# A nanobody against archaeal initiation factor 2β

The target was the beta subunit of archaeal translation initiation factor 2.

Target sequence: MATSEGFMSYDELLERGYSLLPKRRKRSQGERFVLPSFEVSKVGKKVYIHNFKEVADLLNRDPPVLLRFILREIALPGVYENGVAVIHGEVSPQTLNKLLERFFNEYVKCPVCNAPDTFLVKEKKFMYIKCMACGAVSPVKPF

Starting nanobody: DVQLQASGGGSVQAGGSLRLSCVASQNITNNNLLGWYRQVPGSQRERVALILDDDTDYAGSVEGRFTISRDNAKNSIYLQMNNLKPEDSAVYYCRAMIGYEYWGQGTQVTVSS

Here is the predicted structure of the unmutated complex.
Amino acid sequence: MATSEGFMSYDELLERGYSLLPKRRKRSQGERFVLPSFEVSKVGKKVYIHNFKEVADLLNRDPPVLLRFILREIALPGVYENGVAVIHGEVSPQTLNKLLERFFNEYVKCPVCNAPDTFLVKEKKFMYIKCMACGAVSPVKPF
Amino acid sequence: DVQLQASGGGSVQAGGSLRLSCVASQNITNNNLLGWYRQVPGSQRERVALILDDDTDYAGSVEGRFTISRDNAKNSIYLQMNNLKPEDSAVYYCRAMIGYEYWGQGTQVTVSS
Repeated sequence: MATSEGFMSYDELLERGYSLLPKRRKRSQGERFVLPSFEVSKVGKKVYIHNFKEVADLLNRDPPVLLRFILREIALPGVYENGVAVIHGEVSPQTLNKLLERFFNEYVKCPVCNAPDTFLVKEKKFMYIKCMACGAVSPVKPF
Repeated sequence: DVQLQASGGGSVQAGGSLRLSCVASQNITNNNLLGWYRQVPGSQRERVALILDDDTDYAGSVEGRFTISRDNAKNSIYLQMNNLKPEDSAVYYCRAMIGYEYWGQGTQVTVSS
């Protein structure tokens, strides 16, 4: 079970064992992973990402974790509610999709085997990727 | 496969010092997350100190008294423990993330009042 911030806590892994990690869609042999685009609309001064949960699920990440990365990068406030991310401020769909691609490459894709079958783990001020395909652990810059 | 060999434990009086060592069977680098943990029987293993590159993190109960360090040339991780207290008594385990997560076998530290 992920923390209230959506990161996997190392302390929880020690207590529960790795066999209790959340299940995710398994990539079949030879299947190529394709990163989707956000479905974005603007209403007033707010920007909505309507498929936010679906995208986060594809990446095997809790939506609050993905949103935290995005909001930090654009320096705008926002909330996640019922499958939709709501950003309080103006940001283009192009910017959001570039951030999604960067998140995938830096925080989801295993740097050892390139599989997307990974978890993001936080241990104090340190953060790393745990790959479920090859077992590698790879430190990343915390956000 | 990496082996971690921990040593340096023992019995000391309160206020004393010990230096734990952990030798890895493969090279360590600044990009490897390394640490020391401890466990008292019947309790969960707890984090004591971590090091990655030049960044360190300490449990509040040991900050100012314990120092983690590493020597990449010797494939070694150290924990200098000063001003030891009876509540520091535990089995101390080193952990190293060298591509994968590895644990040492533990070394007993016993602090007498």

Numbering is sequential along each chain, not by an antibody scheme. Every structure and binding effect described here was computed, not measured.

The starting design spanned a helical patch and neighbouring strands. Its framework residues Tyr37, Gln44 and Arg47 met the target's helical Tyr10, Asp11, Leu14 and Glu15, while Tyr37 and Arg47 also reached Glu123 on a strand. CDR1 and CDR2 gathered around the target's Phe126. CDR3 ran from the target's Tyr10 and Glu123 to its strand at Gly135 to Val137.

## 1. D55E

The binder's Asp55, in CDR2, rested against the target's Phe126. With glutamate there, the variant ranked far lower and had no reliable pose. The charge was unchanged, so the extra length may have been the difficulty.

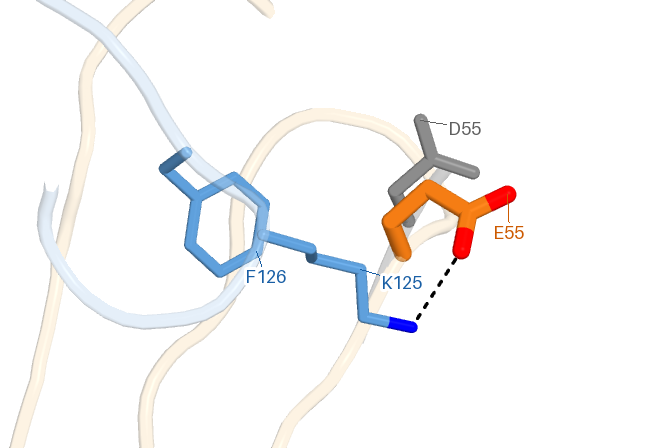
D55E near the target's Lys125 and Phe126, with the old side chain gray, the new one orange and target residues blue. In every panel, a dashed line is a polar contact in that particular model; some don't hold up in repeat predictions, and the text doesn't count them.

## 2. T56Y and Y100L

In CDR2, Thr56 made a backbone hydrogen bond to the target's Lys125, and in CDR3, Tyr100 lay over its Gly135 and Ala136. The pair came out far behind in the prediction, with the binder's position uncertain. Leucine may cover that flat patch less well than a ring, but either edit could have been responsible.

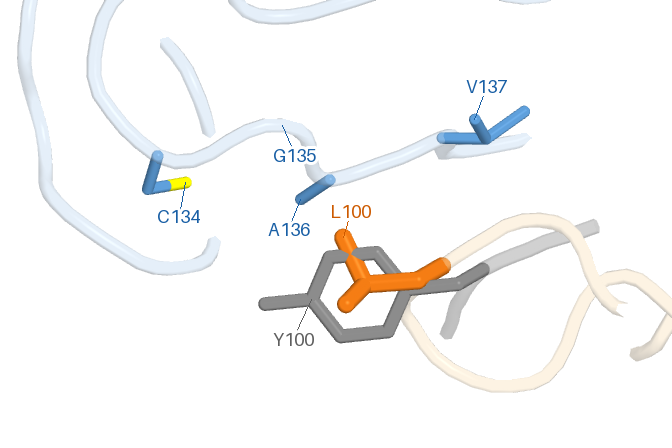
Y100L beside the target's Cys134 to Val137.

## 3. M97A

Met97, in CDR3, packed against the target's Tyr128 and Val137. The alanine variant was much less likely to bind, by the model, and could not be placed confidently. A methyl group probably left the space between these hydrophobic residues unfilled.

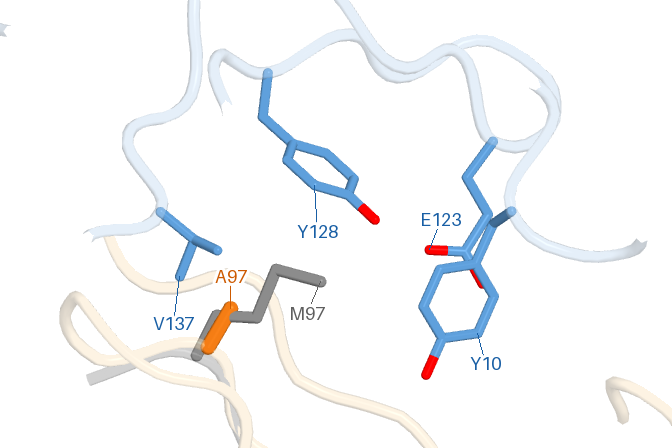
M97A laid onto the earlier pose, with the target's Tyr10, Glu123, Tyr128 and Val137.

## 4. L52F and D55N

Both CDR2 residues touched the target's Phe126, and Leu52 also reached Pro139. The variant ranked far lower, without a dependable pose. Crowding by the new ring and loss of the aspartate's charge were both possible causes.

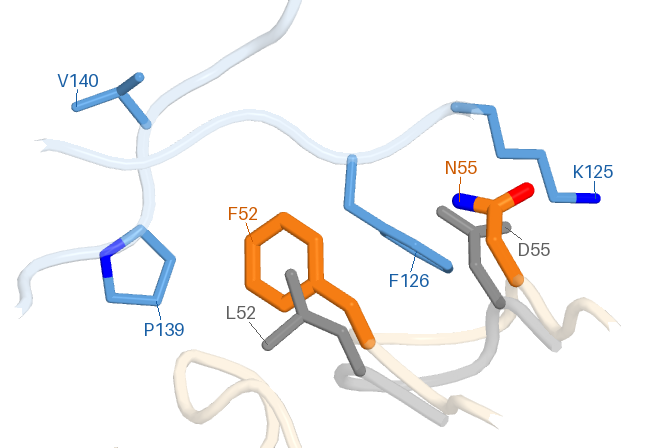
L52F and D55N near the target's Lys125, Phe126, Pro139 and Val140.

## 5. Y100H

This edit changed only Tyr100, which covered the target's Gly135 and Ala136. Histidine was expected to give a weaker binder, and its pose was uncertain. Such small target residues leave backbone exposed, which tyrosine's broad ring may cover better than a smaller, more polar one.

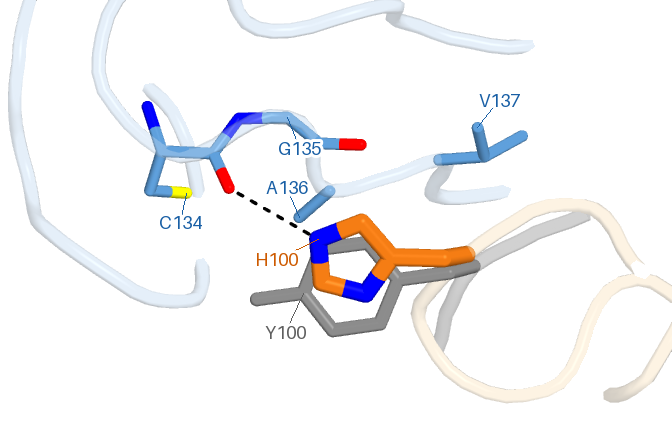
Y100H beside the target's Cys134 to Val137.

## 6. N31W and R95W

Asn31, in CDR1, only grazed the target's Pro139. Arg95, in CDR3, lay against the target's Tyr10, hydrogen-bonded to it and formed a salt bridge with Glu123. The double tryptophan fell far behind in the prediction, with no convincing placement. Losing the salt bridge was a plausible cause, though added bulk at either site could have contributed.

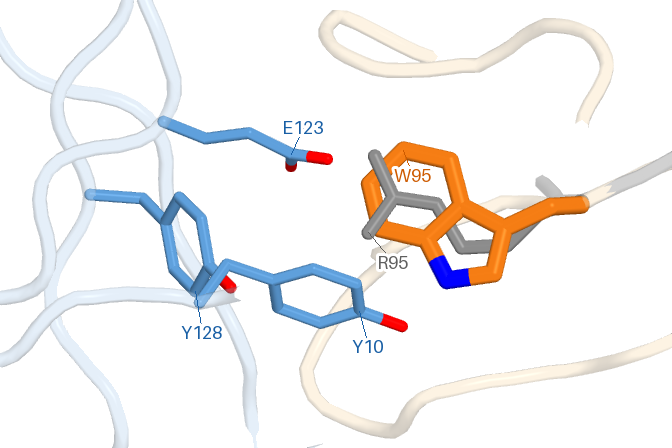
R95W laid onto the earlier pose, with the target's Tyr10, Glu123 and Tyr128.

## 7. D55W and R95V

These edits replaced Asp55, beside the target's Phe126, and Arg95, which linked its Tyr10 and Glu123. By the model, binding became much less likely, and no trustworthy pose emerged. Valine could supply neither of arginine's polar bonds, but its effect could not be separated from the tryptophan's.

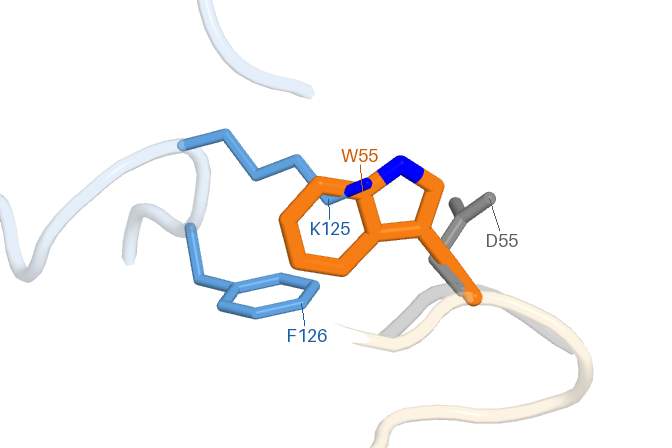
D55W laid onto the earlier pose, with the target's Lys125 and Phe126.

## 8. L52N and G99T

Leu52 touched the target's Phe126 and Pro139, while Gly99, in CDR3, shared a backbone hydrogen bond with its Val137. The variant ranked higher and became the running best, carrying both edits forward.

Asn52 kept Phe126 but left Pro139, and Thr99 retained the backbone bond. The framework's Arg45 and Trp103 gained contact with the target's Leu14. Threonine favors extended backbones and may have steadied the strand pairing, although neither edit was tested alone.

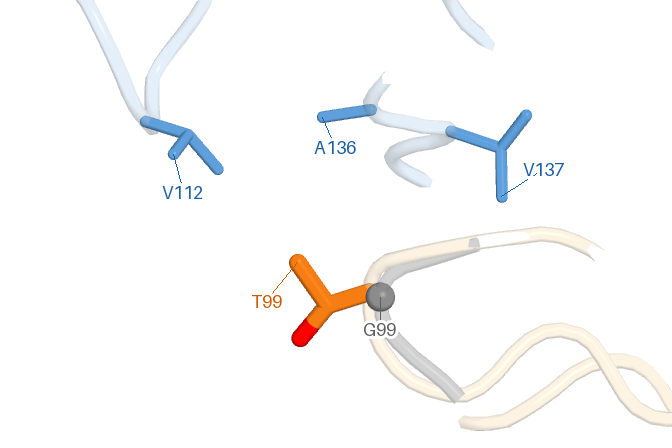
G99T near the target's Val112, Ala136 and Val137.

## 9. T99V and E101F

Thr99 held the backbone bond to the target's Val137. Glu101, also in CDR3, had started out against the target's Tyr10, hydrogen-bonded to it and to Tyr18. A much weaker binder was predicted, with no settled pose. Both edits removed polar groups, and phenylalanine's inability to accept tyrosine's hydrogen bond offered one explanation.

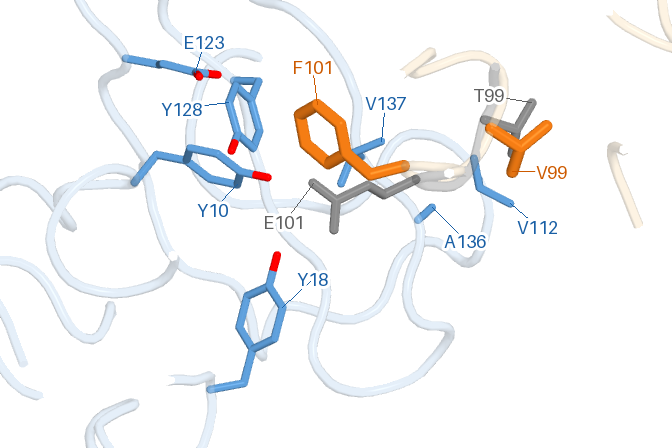
T99V and E101F laid onto the earlier pose, with target residues including Tyr10, Tyr18 and Val137.

## 10. L33R and T56L

Leu33, in CDR1, sat against the target's Phe126 and Tyr128, and Thr56 bonded through backbone to its Lys125. This variant ranked far below the running best and lacked a reliable pose. A long, charged side chain may have fitted poorly between the rings, though the leucine could also have mattered.

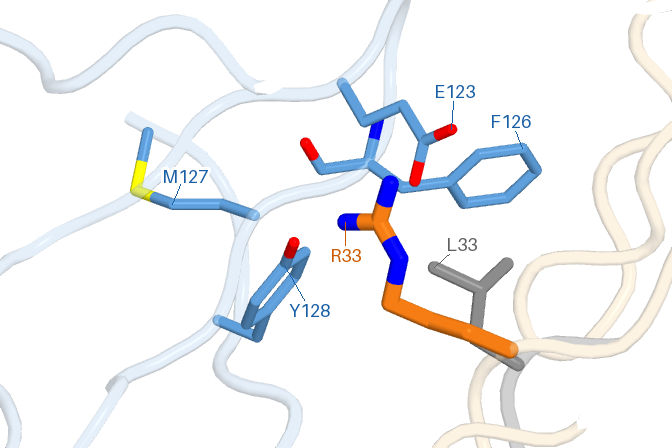
L33R laid onto the earlier pose, with the target's Glu123, Phe126, Met127 and Tyr128.

## 11. R95V

Here valine alone replaced Arg95, the partner of the target's Tyr10 and Glu123. It came out far behind in the prediction, its placement unresolved. This edit was therefore sufficient for a large loss, probably because a short hydrocarbon cannot bridge those polar groups.

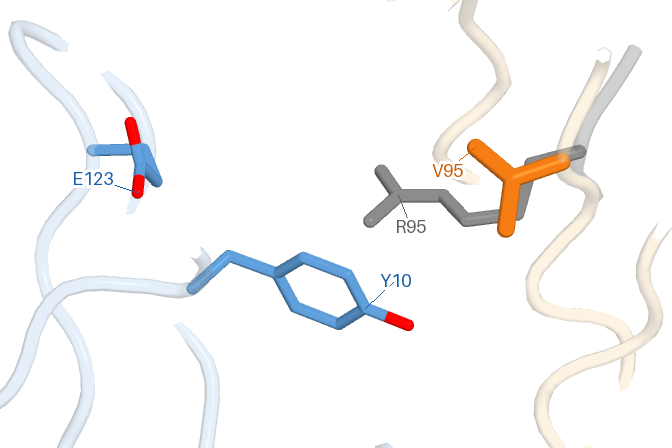
R95V with the target's Tyr10 and Glu123.

## 12. R95Q

Glutamine, polar but neutral, took over from Arg95 between the target's Tyr10 and Glu123. The variant was expected to be a much weaker binder.

Gln95 kept the hydrogen bond to Tyr10 but lost the packing and the salt bridge. The binder's Tyr37 also lost its bond to Glu123, and both Tyr37 and Arg45 parted from the target's Leu14. Hydrogen bonding alone seemed insufficient without arginine's charge and reach.

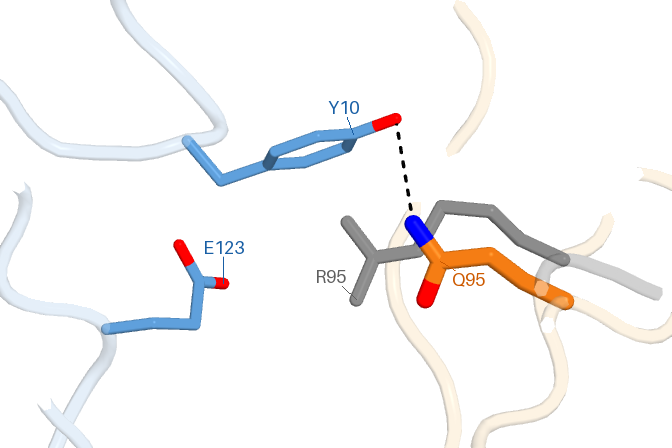
R95Q with the target's Tyr10 and Glu123.

## 13. L33P

Leu33 lay against the target's Phe126 and Tyr128. Proline made the design more likely to bind, by the model, and joined Asn52 and Thr99 in the running best.

Pro33 kept Tyr128 and exchanged Phe126 for the target's Pro139. The binder's Met97 gained contact with Tyr10, while Arg45 lost Leu14. A compact, nonpolar ring may have suited this surface while stiffening the end of CDR1.

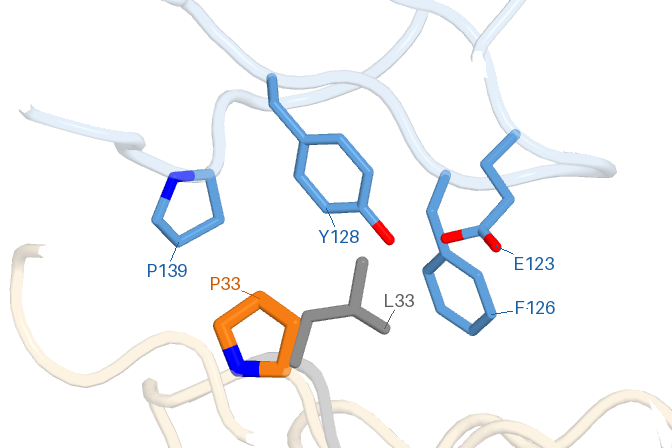
L33P among the target's Glu123, Phe126, Tyr128 and Pro139.

## 14. T56I and Y100M

Thr56 supplied the backbone bond to the target's Lys125, and Tyr100 covered its Gly135 and Ala136. The variant ranked far lower, and its pose was doubtful. Losing the broad ring may again have hurt, but the isoleucine's share was unknown.

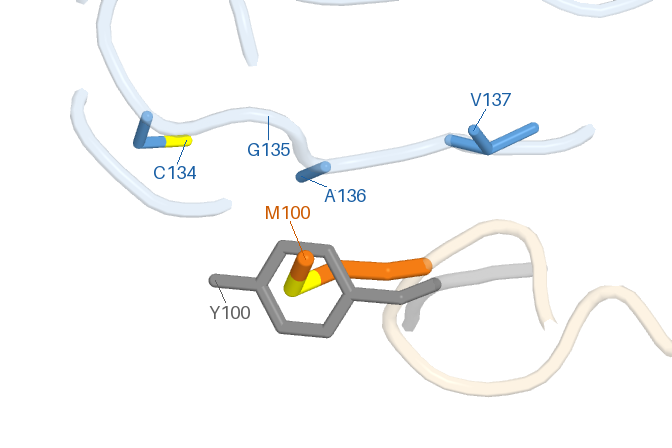
Y100M beside the target's Cys134 to Val137.

## 15. L50I and T56R

Leu50, in CDR2, touched the target's Glu123, Lys124 and Phe126, next to Thr56's bond with Lys125. The prediction put this pair far behind.

The binder shifted. Arg56 kept the backbone bond, but Ile50 lost Lys124. Pro33, Tyr37 and Gln44 lost the target's Tyr128, Leu14 and Glu15, respectively, although Glu101 gained a salt bridge with its Lys130. Altered branching at position 50, or positive charge near the target's lysines, might have caused the movement.

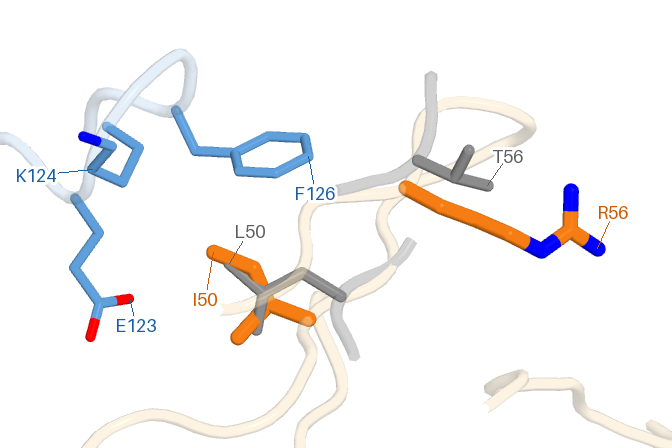
L50I and T56R near the target's Glu123, Lys124 and Phe126.

## 16. R95S

Serine replaced Arg95 at its contacts with the target's Tyr10 and Glu123. Predicted binding was much weaker, and the pose could not be trusted. Like the other replacements here, serine lacked the long, positively charged side chain that this site appeared to need.

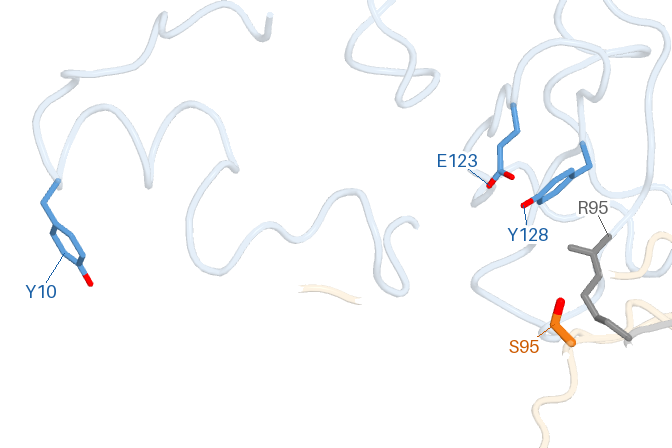
R95S with the target's Tyr10, Glu123 and Tyr128.

## 17. D57W and Y100I

Asp57, in CDR2, leaned on the target's Lys124, and Tyr100 on its Gly135 and Ala136. The variant ranked far lower.

Trp57 still touched Lys124, but Ile100 only brushed its two partners, and the binder's Gln44 lost the target's Glu15. Poorer coverage of the strand and removal of a negative charge beside lysine could each have contributed.

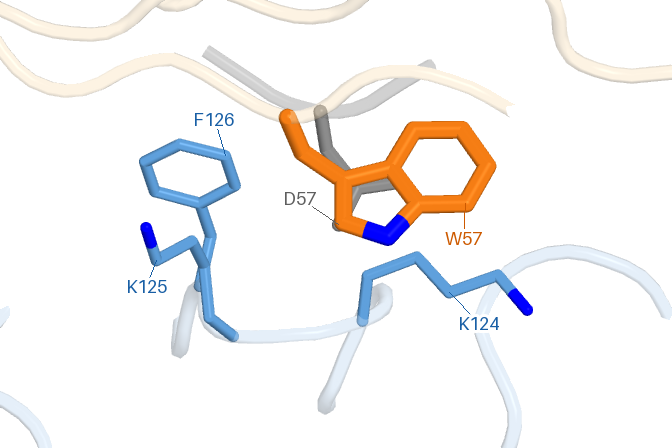
D57W near the target's Lys124, Lys125 and Phe126.

## What the predictions favor

The best design carried L33P, L52N and G99T. It ranked far higher than the start, with a moderately confident predicted interface.

Final nanobody: DVQLQASGGGSVQAGGSLRLSCVASQNITNNNPLGWYRQVPGSQRERVALINDDDTDYAGSVEGRFTISRDNAKNSIYLQMNNLKPEDSAVYYCRAMITYEYWGQGTQVTVSS

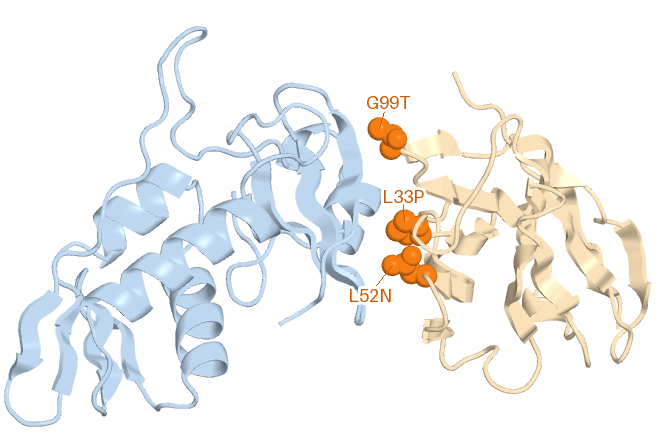
The final complex, with the target pale blue, the binder pale orange and side chains changed from the start as orange spheres.

The predictions most clearly favored arginine at binder position 95, bridging the target's Tyr10 and Glu123. Single edits also supported a long hydrophobic residue at 97 against Tyr128 and Val137, tyrosine at 100 over Gly135 and Ala136, short aspartate at 55 beside Phe126, and compact proline at 33. Asn52 and Thr99 were supported only as a pair.

The binder's Leu50, Thr56, Asp57 and Glu101 looked worth keeping, though they were changed only alongside other edits. Its Tyr37, Gln44, Arg47 and Trp103 held the helical patch and were never varied.

The predictions argued against neutralizing position 95, truncating 97, lengthening 55 or replacing the tyrosine at 100. They favored keeping the charged anchor and both backbone bonds, to the target's Lys125 and Val137, with modestly sized side chains around Phe126.